# Side-chain changes in a minibinder for a Leptotrichia FHA domain-containing protein

The target was an FHA domain-containing protein from Leptotrichia.

Target sequence: MVGWLVCIAGAEKGKDFKIVSERNFLGRGEGMDIRIEGDMNISRKNHCSISYNPKNREFYITPGDANGLIYLSDEAVYNTRQLQSFDTLEIGESKFVFVEFCGQNFDWSKDKTKES

Starting binder sequence: SRRQLRQIEEQAERLSRMIRRMMRRIEEGEEEEDKEELEEKLRKLMVMLKTLKRLYQQARELGNPELKKRLMRMLMQVMNLIAKVIRRMFARQ

Computed backbone of the complex, before any changes:
Amino acid sequence: MVGWLVCIAGAEKGKDFKIVSERNFLGRGEGMDIRIEGDMNISRKNHCSISYNPKNREFYITPGDANGLIYLSDEAVYNTRQLQSFDTLEIGESKFVFVEFCGQNFDWSKDKTKES
Amino acid sequence: SRRQLRQIEEQAERLSRMIRRMMRRIEEGEEEEDKEELEEKLRKLMVMLKTLKRLYQQARELGNPELKKRLMRMLMQVMNLIAKVIRRMFARQ
């Protein structure tokens, strides 16, 4: 777990969703890493994705195949955008707060250093 | 060193008590009428999170797997509390 989405509006209000390292596909359907079941304005597969790059310790949101726009802090997302902790996301009819756990000051993968 | 290990353990125990107290205050809910109070709780939780991250890094440097596990559990507890506070800040919308 490297961060999470806290649902603040919509059908999944009151739930939080874990973000893992690398790619997390968001959609309504089975097999999605972040599955939002109660929002019919969210595509079944790959509505968007959230990524954590453990090498540079940055988070990104990338629009997928959905017709509806995704909003990051009230700005439409047309291409991959960097996320900052406490950014708000509007995806379908649902709203989320992004919260980082890993980032510039902390990452799990530092434990892989051979000797130091 | 053994002194550093004891210092980390003492800080972890103090933080564990702080986490339990914060958990009770959040679970009671009735004192959560003011958005400014929720923001103060969030600030305190973010400080606890930062301190726990530092202790985890120190335990990793010392190679103590049991202390790492304990600190990991405490990190998860604080992260869950942060999520609860965020949800409450928007519950009155």

All structures and binding outcomes described here were predicted by computation, and none came from an assay.

## Leu49 to Met and Arg87 to Leu

With binder Leu49 changed to Met and Arg87 to Leu, predicted affinity rose above that of the starting design. Met49, on helix 2, still lay against target Phe101. On helix 3, Arg87 had formed a salt bridge with target Asp16 and a hydrogen bond to the Gly14 backbone. Leucine gave these up and settled against target Ile8, Lys13 and Gly14. Nonpolar contact may have repaid the loss, though neither change was tested alone. This design became the parent.

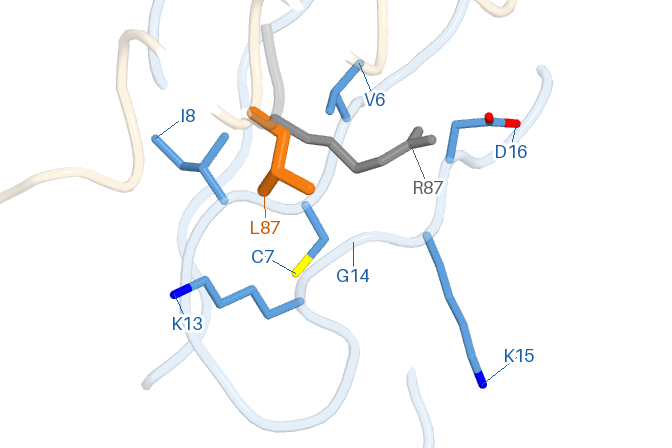
Binder Arg87 to Leu near target Val6, Ile8, Gly14 and Asp16, with the old side chain gray, the new one orange and target residues blue. Each close-up shows one of several predicted models, with close polar atoms joined by dashes; the text counts only contacts that most of the models share.

## Leu87 to Val and Phe90 to Leu

Between the parent and the design changing Leu87 to Val and Phe90 to Leu, neither was the better predicted binder. Both smaller side chains reached less of the target: Val87 kept only Gly14, and Leu90 kept Ile8 but lost Val97. The contacts did not explain why this cost so little. The parent was retained.

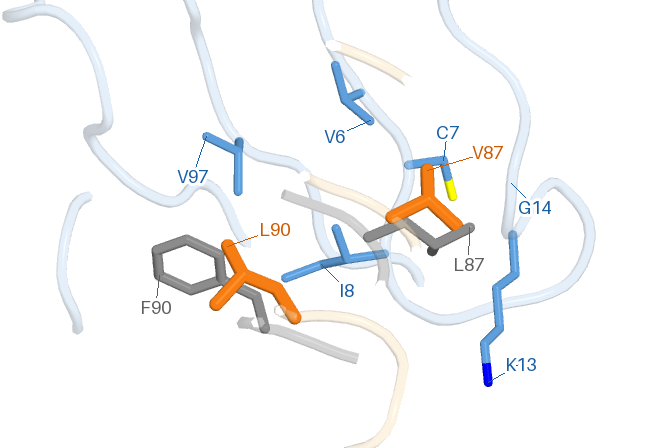
Binder Leu87 to Val and Phe90 to Leu near target Ile8, Gly14 and Val97.

## Met46 to Phe and Tyr56 to Leu

Changing Met46 to Phe and Tyr56 to Leu, both on helix 2, cost predicted affinity, so the parent stayed. Phe46 kept target Phe86 and added Val99. Tyr56 had rested against target Phe106 and Trp108, whereas leucine only grazed Phe101 and Trp108. Losing a broad ring against aromatic partners was the likelier cause.

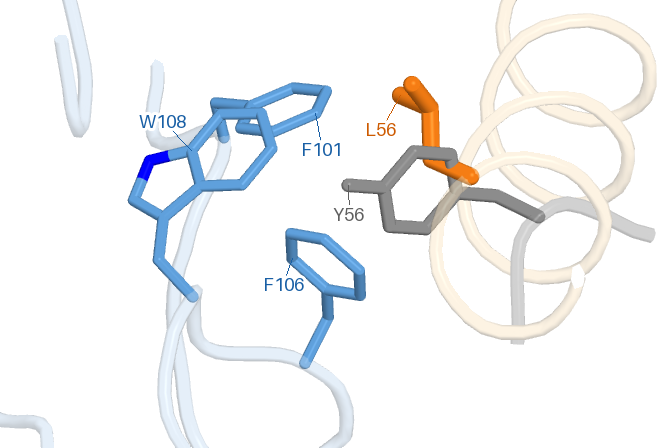
Binder Tyr56 to Leu near target Phe101, Phe106 and Trp108.

## Arg60 to Met and Leu87 to Ile

Changing Arg60 to Met and Leu87 to Ile was expected to leave binding as it was. Methionine could not make the arginine's hydrogen bonds to the backbone of target Asp107 and Trp108, and merely brushed Trp108. Ile87 exchanged target Ile8 and Lys13 for Val6. The parent was kept.

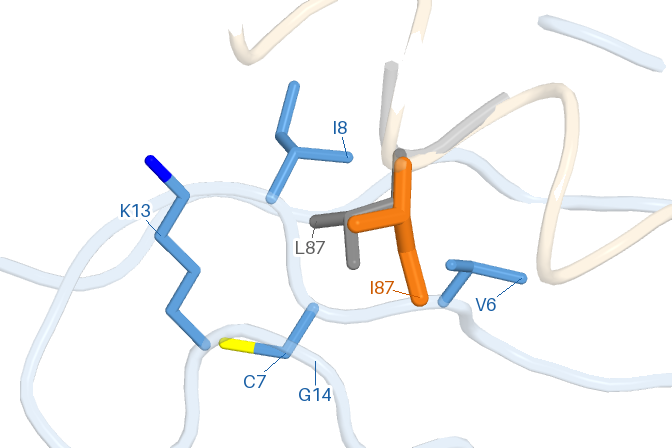
Binder Leu87 to Ile near target Val6, Ile8, Lys13 and Gly14.

## Arg60 to Trp and Met79 to Trp

With Arg60 and Met79 each changed to Trp, predicted binding seemed level with the parent, which remained. Trp60 traded hydrogen bonds for contact with target Lys110. Trp79 kept target Trp4 but left Met1 and Phe101 for Val6, Asp16 and Val99. The large rings apparently relocated contact without improving it.

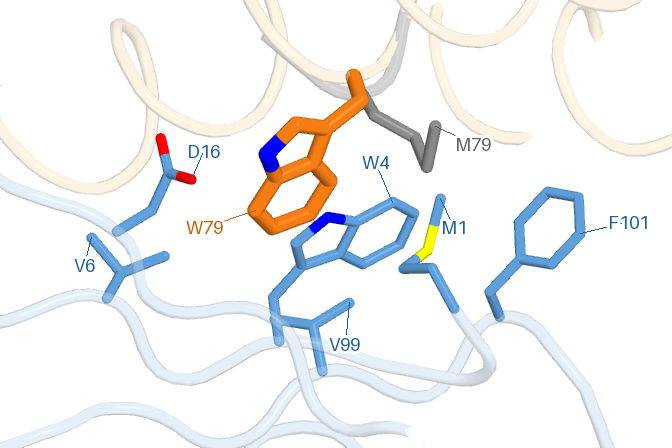
Binder Met79 to Trp near target Met1, Trp4, Val6, Asp16, Val99 and Phe101.

## Arg60 to Ala and Ala91 to Leu

For the design changing Arg60 to Ala and Ala91 to Leu, predicted affinity fell, and it was set aside. Leu91 made firmer contact with target Lys13, but Ala60 lost hold of the target altogether. Unlike methionine or tryptophan, alanine may have been too short to offer anything in place of the hydrogen bonds.

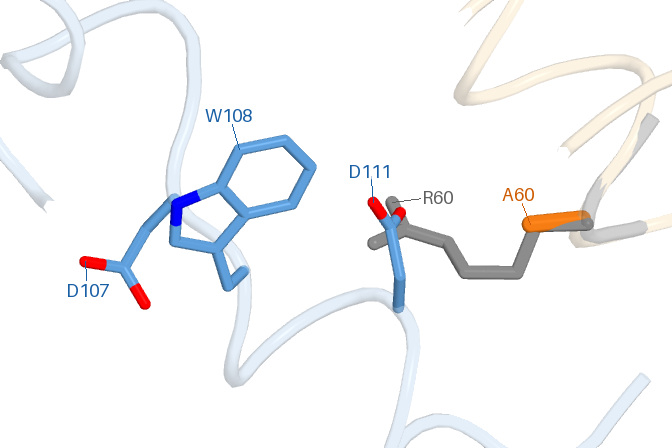
Binder Arg60 to Ala near target Asp107, Trp108 and Asp111.

## Met49 to Ile and Gln57 to Val

Changing Met49 to Ile and Gln57 to Val gave a design predicted to bind neither better nor worse than the parent. Ile49 only skimmed target Phe101, while Val57 preserved the glutamine's contact with target Phe106. These β-branched side chains were tolerated together, but were not carried forward.

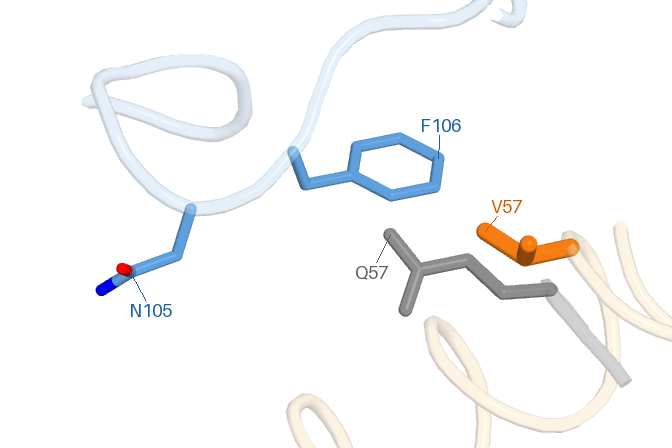
Binder Gln57 to Val near target Asn105 and Phe106.

## Arg60 to Met and Ile82 to Met

As a result of changing Arg60 and Ile82 to Met, predicted affinity was neither gained nor lost. Met60 lay along target Ser109 and Lys110, and Met82 met target Trp4 as isoleucine had. Again, a long side chain seemed able to stand in for the hydrogen bonds of Arg60. The parent stayed.

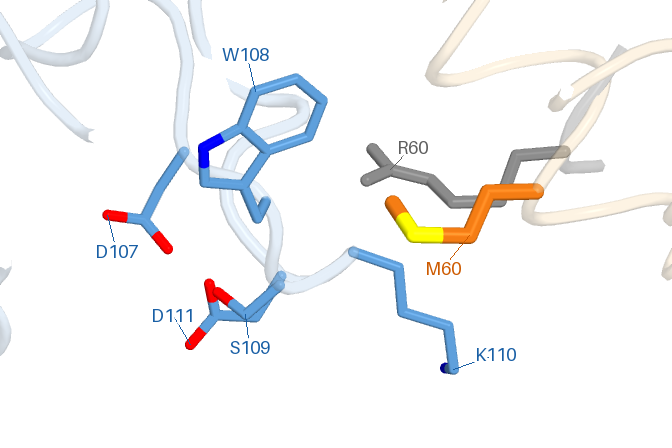
Binder Arg60 to Met near target Asp107, Trp108, Ser109 and Lys110.

## Arg60 to Gln and Leu75 to Gln

Changing Arg60 and Leu75 to Gln was expected to weaken binding greatly, and the design was dropped. Gln60 made no lasting contact, and Gln75, on helix 3, nearly lost target Phe101. An amide is costly to bury without hydrogen-bond partners, so it probably suited this aromatic neighbour poorly, although either change could have contributed.

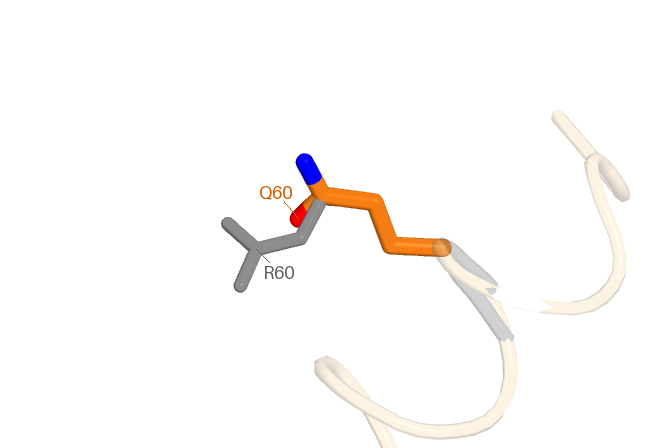
Binder Arg60 to Gln, with the old binder laid onto the new pose and no target residue close enough to draw.

## Met49 to Val and Lys53 to Phe

With Met49 changed to Val and Lys53 to Phe, predicted binding seemed far weaker than for the parent, which was kept. Valine fell short of target Phe101. Phe53 touched target Phe101 and Phe106 as lysine had, but could not donate its hydrogen bond to the Phe101 backbone. Both changes thus loosened contact with the same target residue.

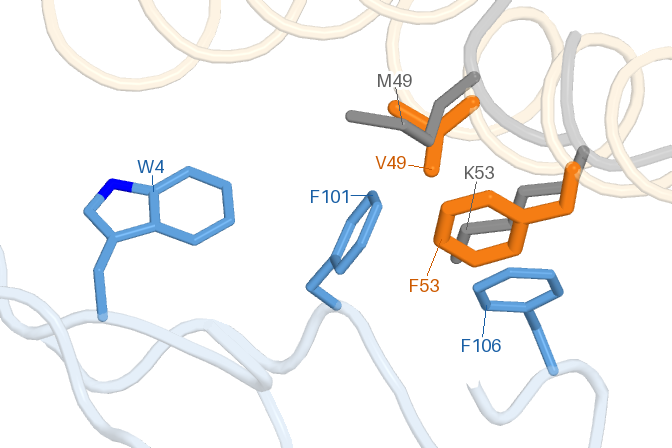
Binder Lys53 to Phe and Met49 to Val near target Trp4, Phe101 and Phe106.

## Gln57 to Glu and Ile86 to Phe

For the design changing Gln57 to Glu and Ile86 to Phe, predicted affinity fell steeply, and the parent stood. Glu57 still met target Phe106. Binder residue 86 kept target Phe86 and Val97 but exchanged Val6 for Val99, while binder Leu42 and Ile82 lost their contacts. The ring may have been too bulky against the target's strands, though the new charge could also have mattered.

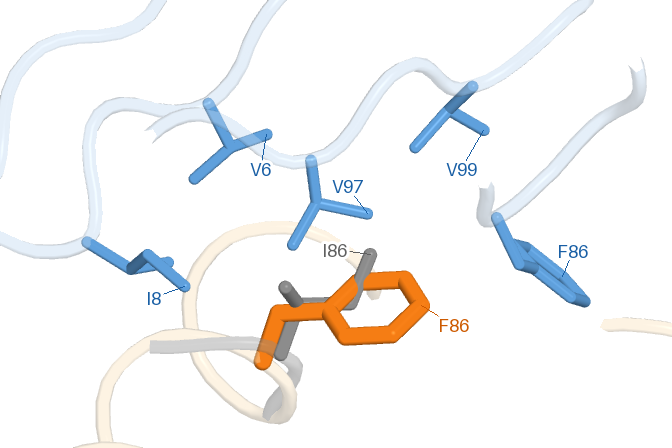
Binder Ile86 to Phe near target Val6, Phe86, Val97 and Val99.

## Ile19 to Val and Glu33 to Ala

Neither the parent nor the design changing Ile19 to Val and Glu33 to Ala was the better predicted binder. These positions, in helix 1 and a loop, lay off the interface before and after. The parent was retained.

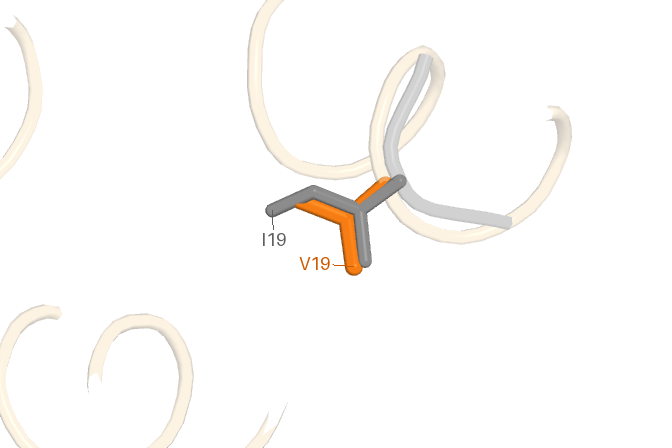
Binder Ile19 to Val, with no target residue close enough to draw.

## Lys53 to Met and Gln57 to Ile

Changing Lys53 to Met and Gln57 to Ile lowered predicted affinity, so neither was adopted. Both new side chains reached target Trp108, but the hydrogen bond to the Phe101 backbone vanished. Binder Tyr56 also lost target Phe106, and binder Met72 lost Trp108. The added nonpolar contact apparently did not compensate.

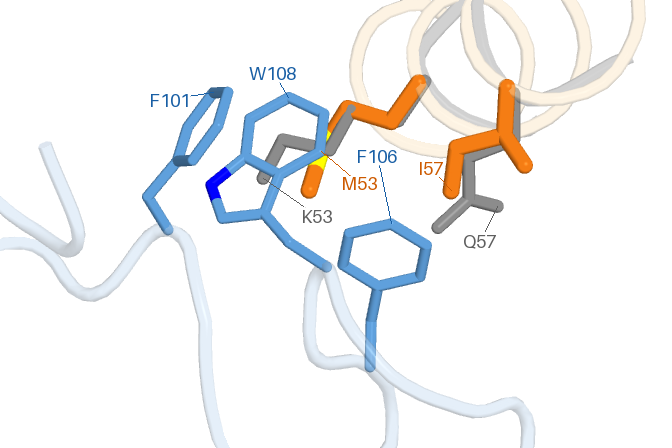
Binder Lys53 to Met and Gln57 to Ile near target Phe101, Phe106 and Trp108, with the old binder laid onto the new pose.

## Met46 to Ala and Gln57 to Asn

Changing Met46 to Ala and Gln57 to Asn was expected to weaken binding. Asn57 maintained contact with target Phe106, whereas Ala46 no longer reached target Phe86. Uncovering that ring was the more evident explanation. The parent remained.

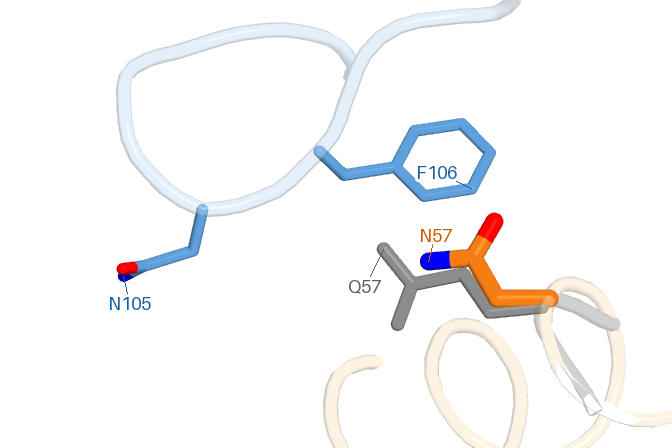
Binder Gln57 to Asn near target Asn105 and Phe106.

## Met46 to Pro and Tyr56 to Arg

With Met46 changed to Pro and Tyr56 to Arg, predicted binding seemed much weaker, and the design was discarded. Pro46 still touched target Phe86, but proline tends to disrupt a helix. Arg56 lost target Phe106 and scarcely reached Trp108, and binder Leu42, Gln57 and Arg60 also lost contacts, suggesting a disturbance along helix 2.

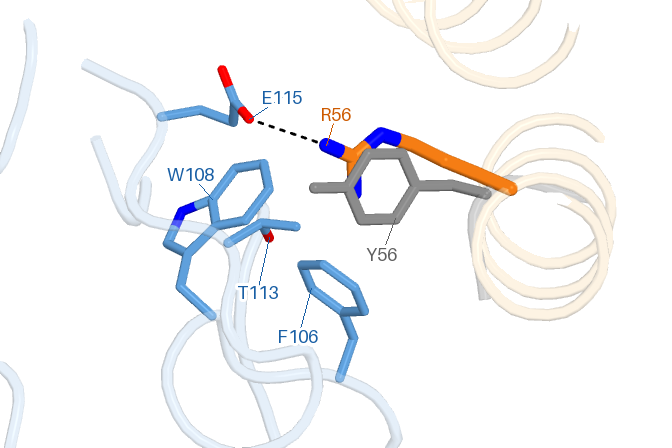
Binder Tyr56 to Arg near target Phe106, Trp108, Thr113 and Glu115.

## Met72 to Leu and Phe90 to Tyr

For the design changing Met72 to Leu and Phe90 to Tyr, predicted affinity rose, and it became the parent. Both helix 3 positions kept their target partners: Trp108 for Leu72, and Ile8 and Val97 for Tyr90. The contacts therefore left the gain unexplained. Leucine's lower flexibility or tyrosine's more polar edge may have helped.

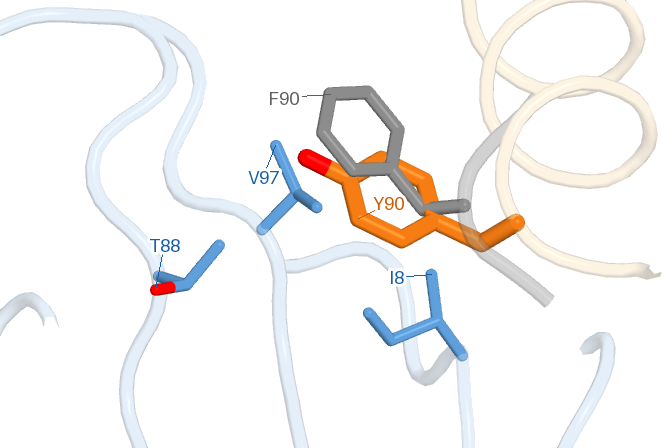
Binder Phe90 to Tyr near target Ile8, Thr88 and Val97.

## Lys53 to Phe and Gln57 to Val

Between the parent and the design changing Lys53 to Phe and Gln57 to Val, the parent was by far the better predicted binder and was kept. Phe53 added target Trp108 but forfeited the Phe101 hydrogen bond. Gln57, which in this parent touched target Phe106 and hydrogen-bonded to Asp111, lost both as valine. The binder shifted, and Arg60 lost its hydrogen bonds too.

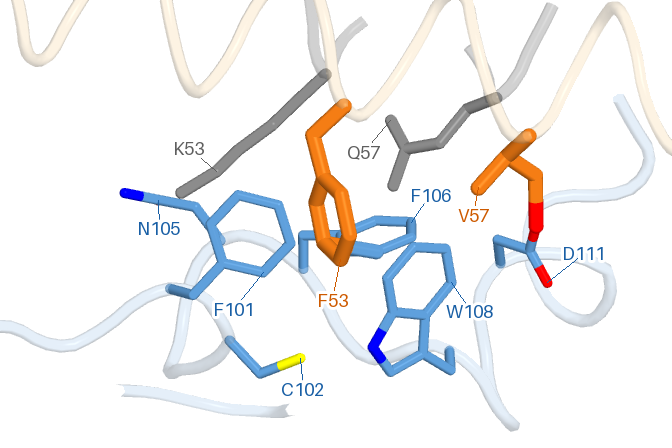
Binder Lys53 to Phe and Gln57 to Val near target Phe101, Phe106, Trp108 and Asp111.

## Glu32 to Ile and Lys53 to Phe

Changing Glu32 to Ile and Lys53 to Phe caused a large loss of predicted affinity, leaving the parent in place. Binder residue 32 sat in a loop off the interface, so this design came closest to isolating Phe53. Its ring still met target Phe101 and Phe106, pointing to the missing backbone hydrogen bond, lost with every replacement of Lys53.

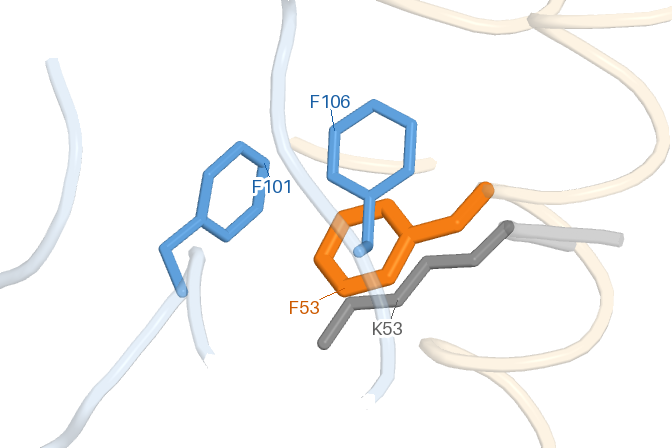
Binder Lys53 to Phe near target Phe101 and Phe106.

## Glu61 to Arg and Ala91 to Gly

Changing Glu61 to Arg and Ala91 to Gly was expected to leave binding unchanged. Neither original residue held the target. Arg61 brushed target Asp111 and Thr113, and the Gly91 backbone hydrogen-bonded to target Lys13. These peripheral contacts apparently added little, and the parent stayed.

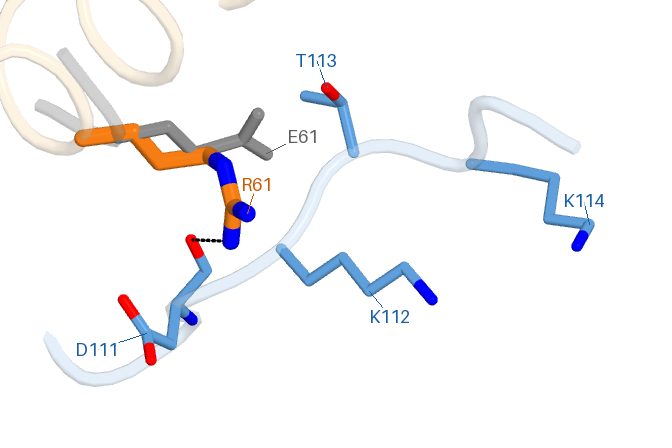
Binder Glu61 to Arg near target Asp111, Lys112, Thr113 and Lys114.

## What this target wants from a binder

The best design carried Leu49 to Met, Met72 to Leu, Arg87 to Leu and Phe90 to Tyr. It had a confidently modelled interface and was predicted to bind far better than the starting design.

Final binder sequence: SRRQLRQIEEQAERLSRMIRRMMRRIEEGEEEEDKEELEEKLRKLMVMMKTLKRLYQQARELGNPELKKRLLRMLMQVMNLIAKVILRMYARQ

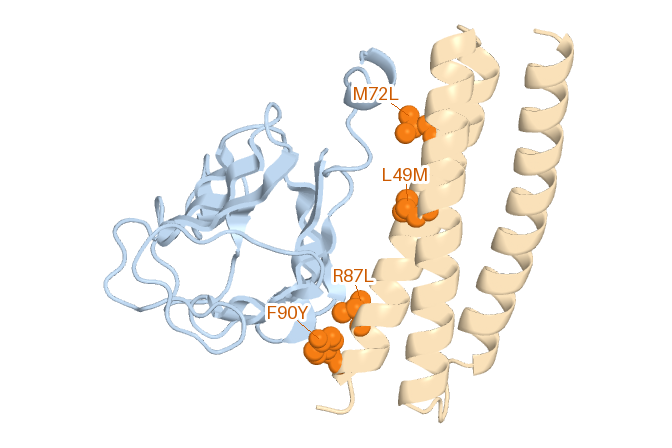
The final complex, with the target pale blue, the binder pale orange and side chains that differ from the start as orange spheres.

The predictions favored nonpolar cover over the target's strands: binder Leu42 and Met46 on Phe86, Met79 and Ile82 on Trp4, and Ile86, Leu87 and Tyr90 across Val6, Ile8 and Val97. The salt bridge to target Asp16 appeared dispensable.

At the target's aromatic loop, they favored binder Met49 and Leu75 on Phe101, Leu72 on Trp108, and the ring of Tyr56 against Phe106 and Trp108. Lys53 was the clearest requirement, probably because it combined contact with the rings and a hydrogen bond to the Phe101 backbone. Position 60 accepted Arg, Met or Trp, each large enough to reach the loop.

The predictions argued against replacing Lys53. Less certainly, because changes came in pairs, they also disfavored replacing Met46 or Tyr56, a polar residue at 75, a bulky ring at 86, and Ala or Gln at 60.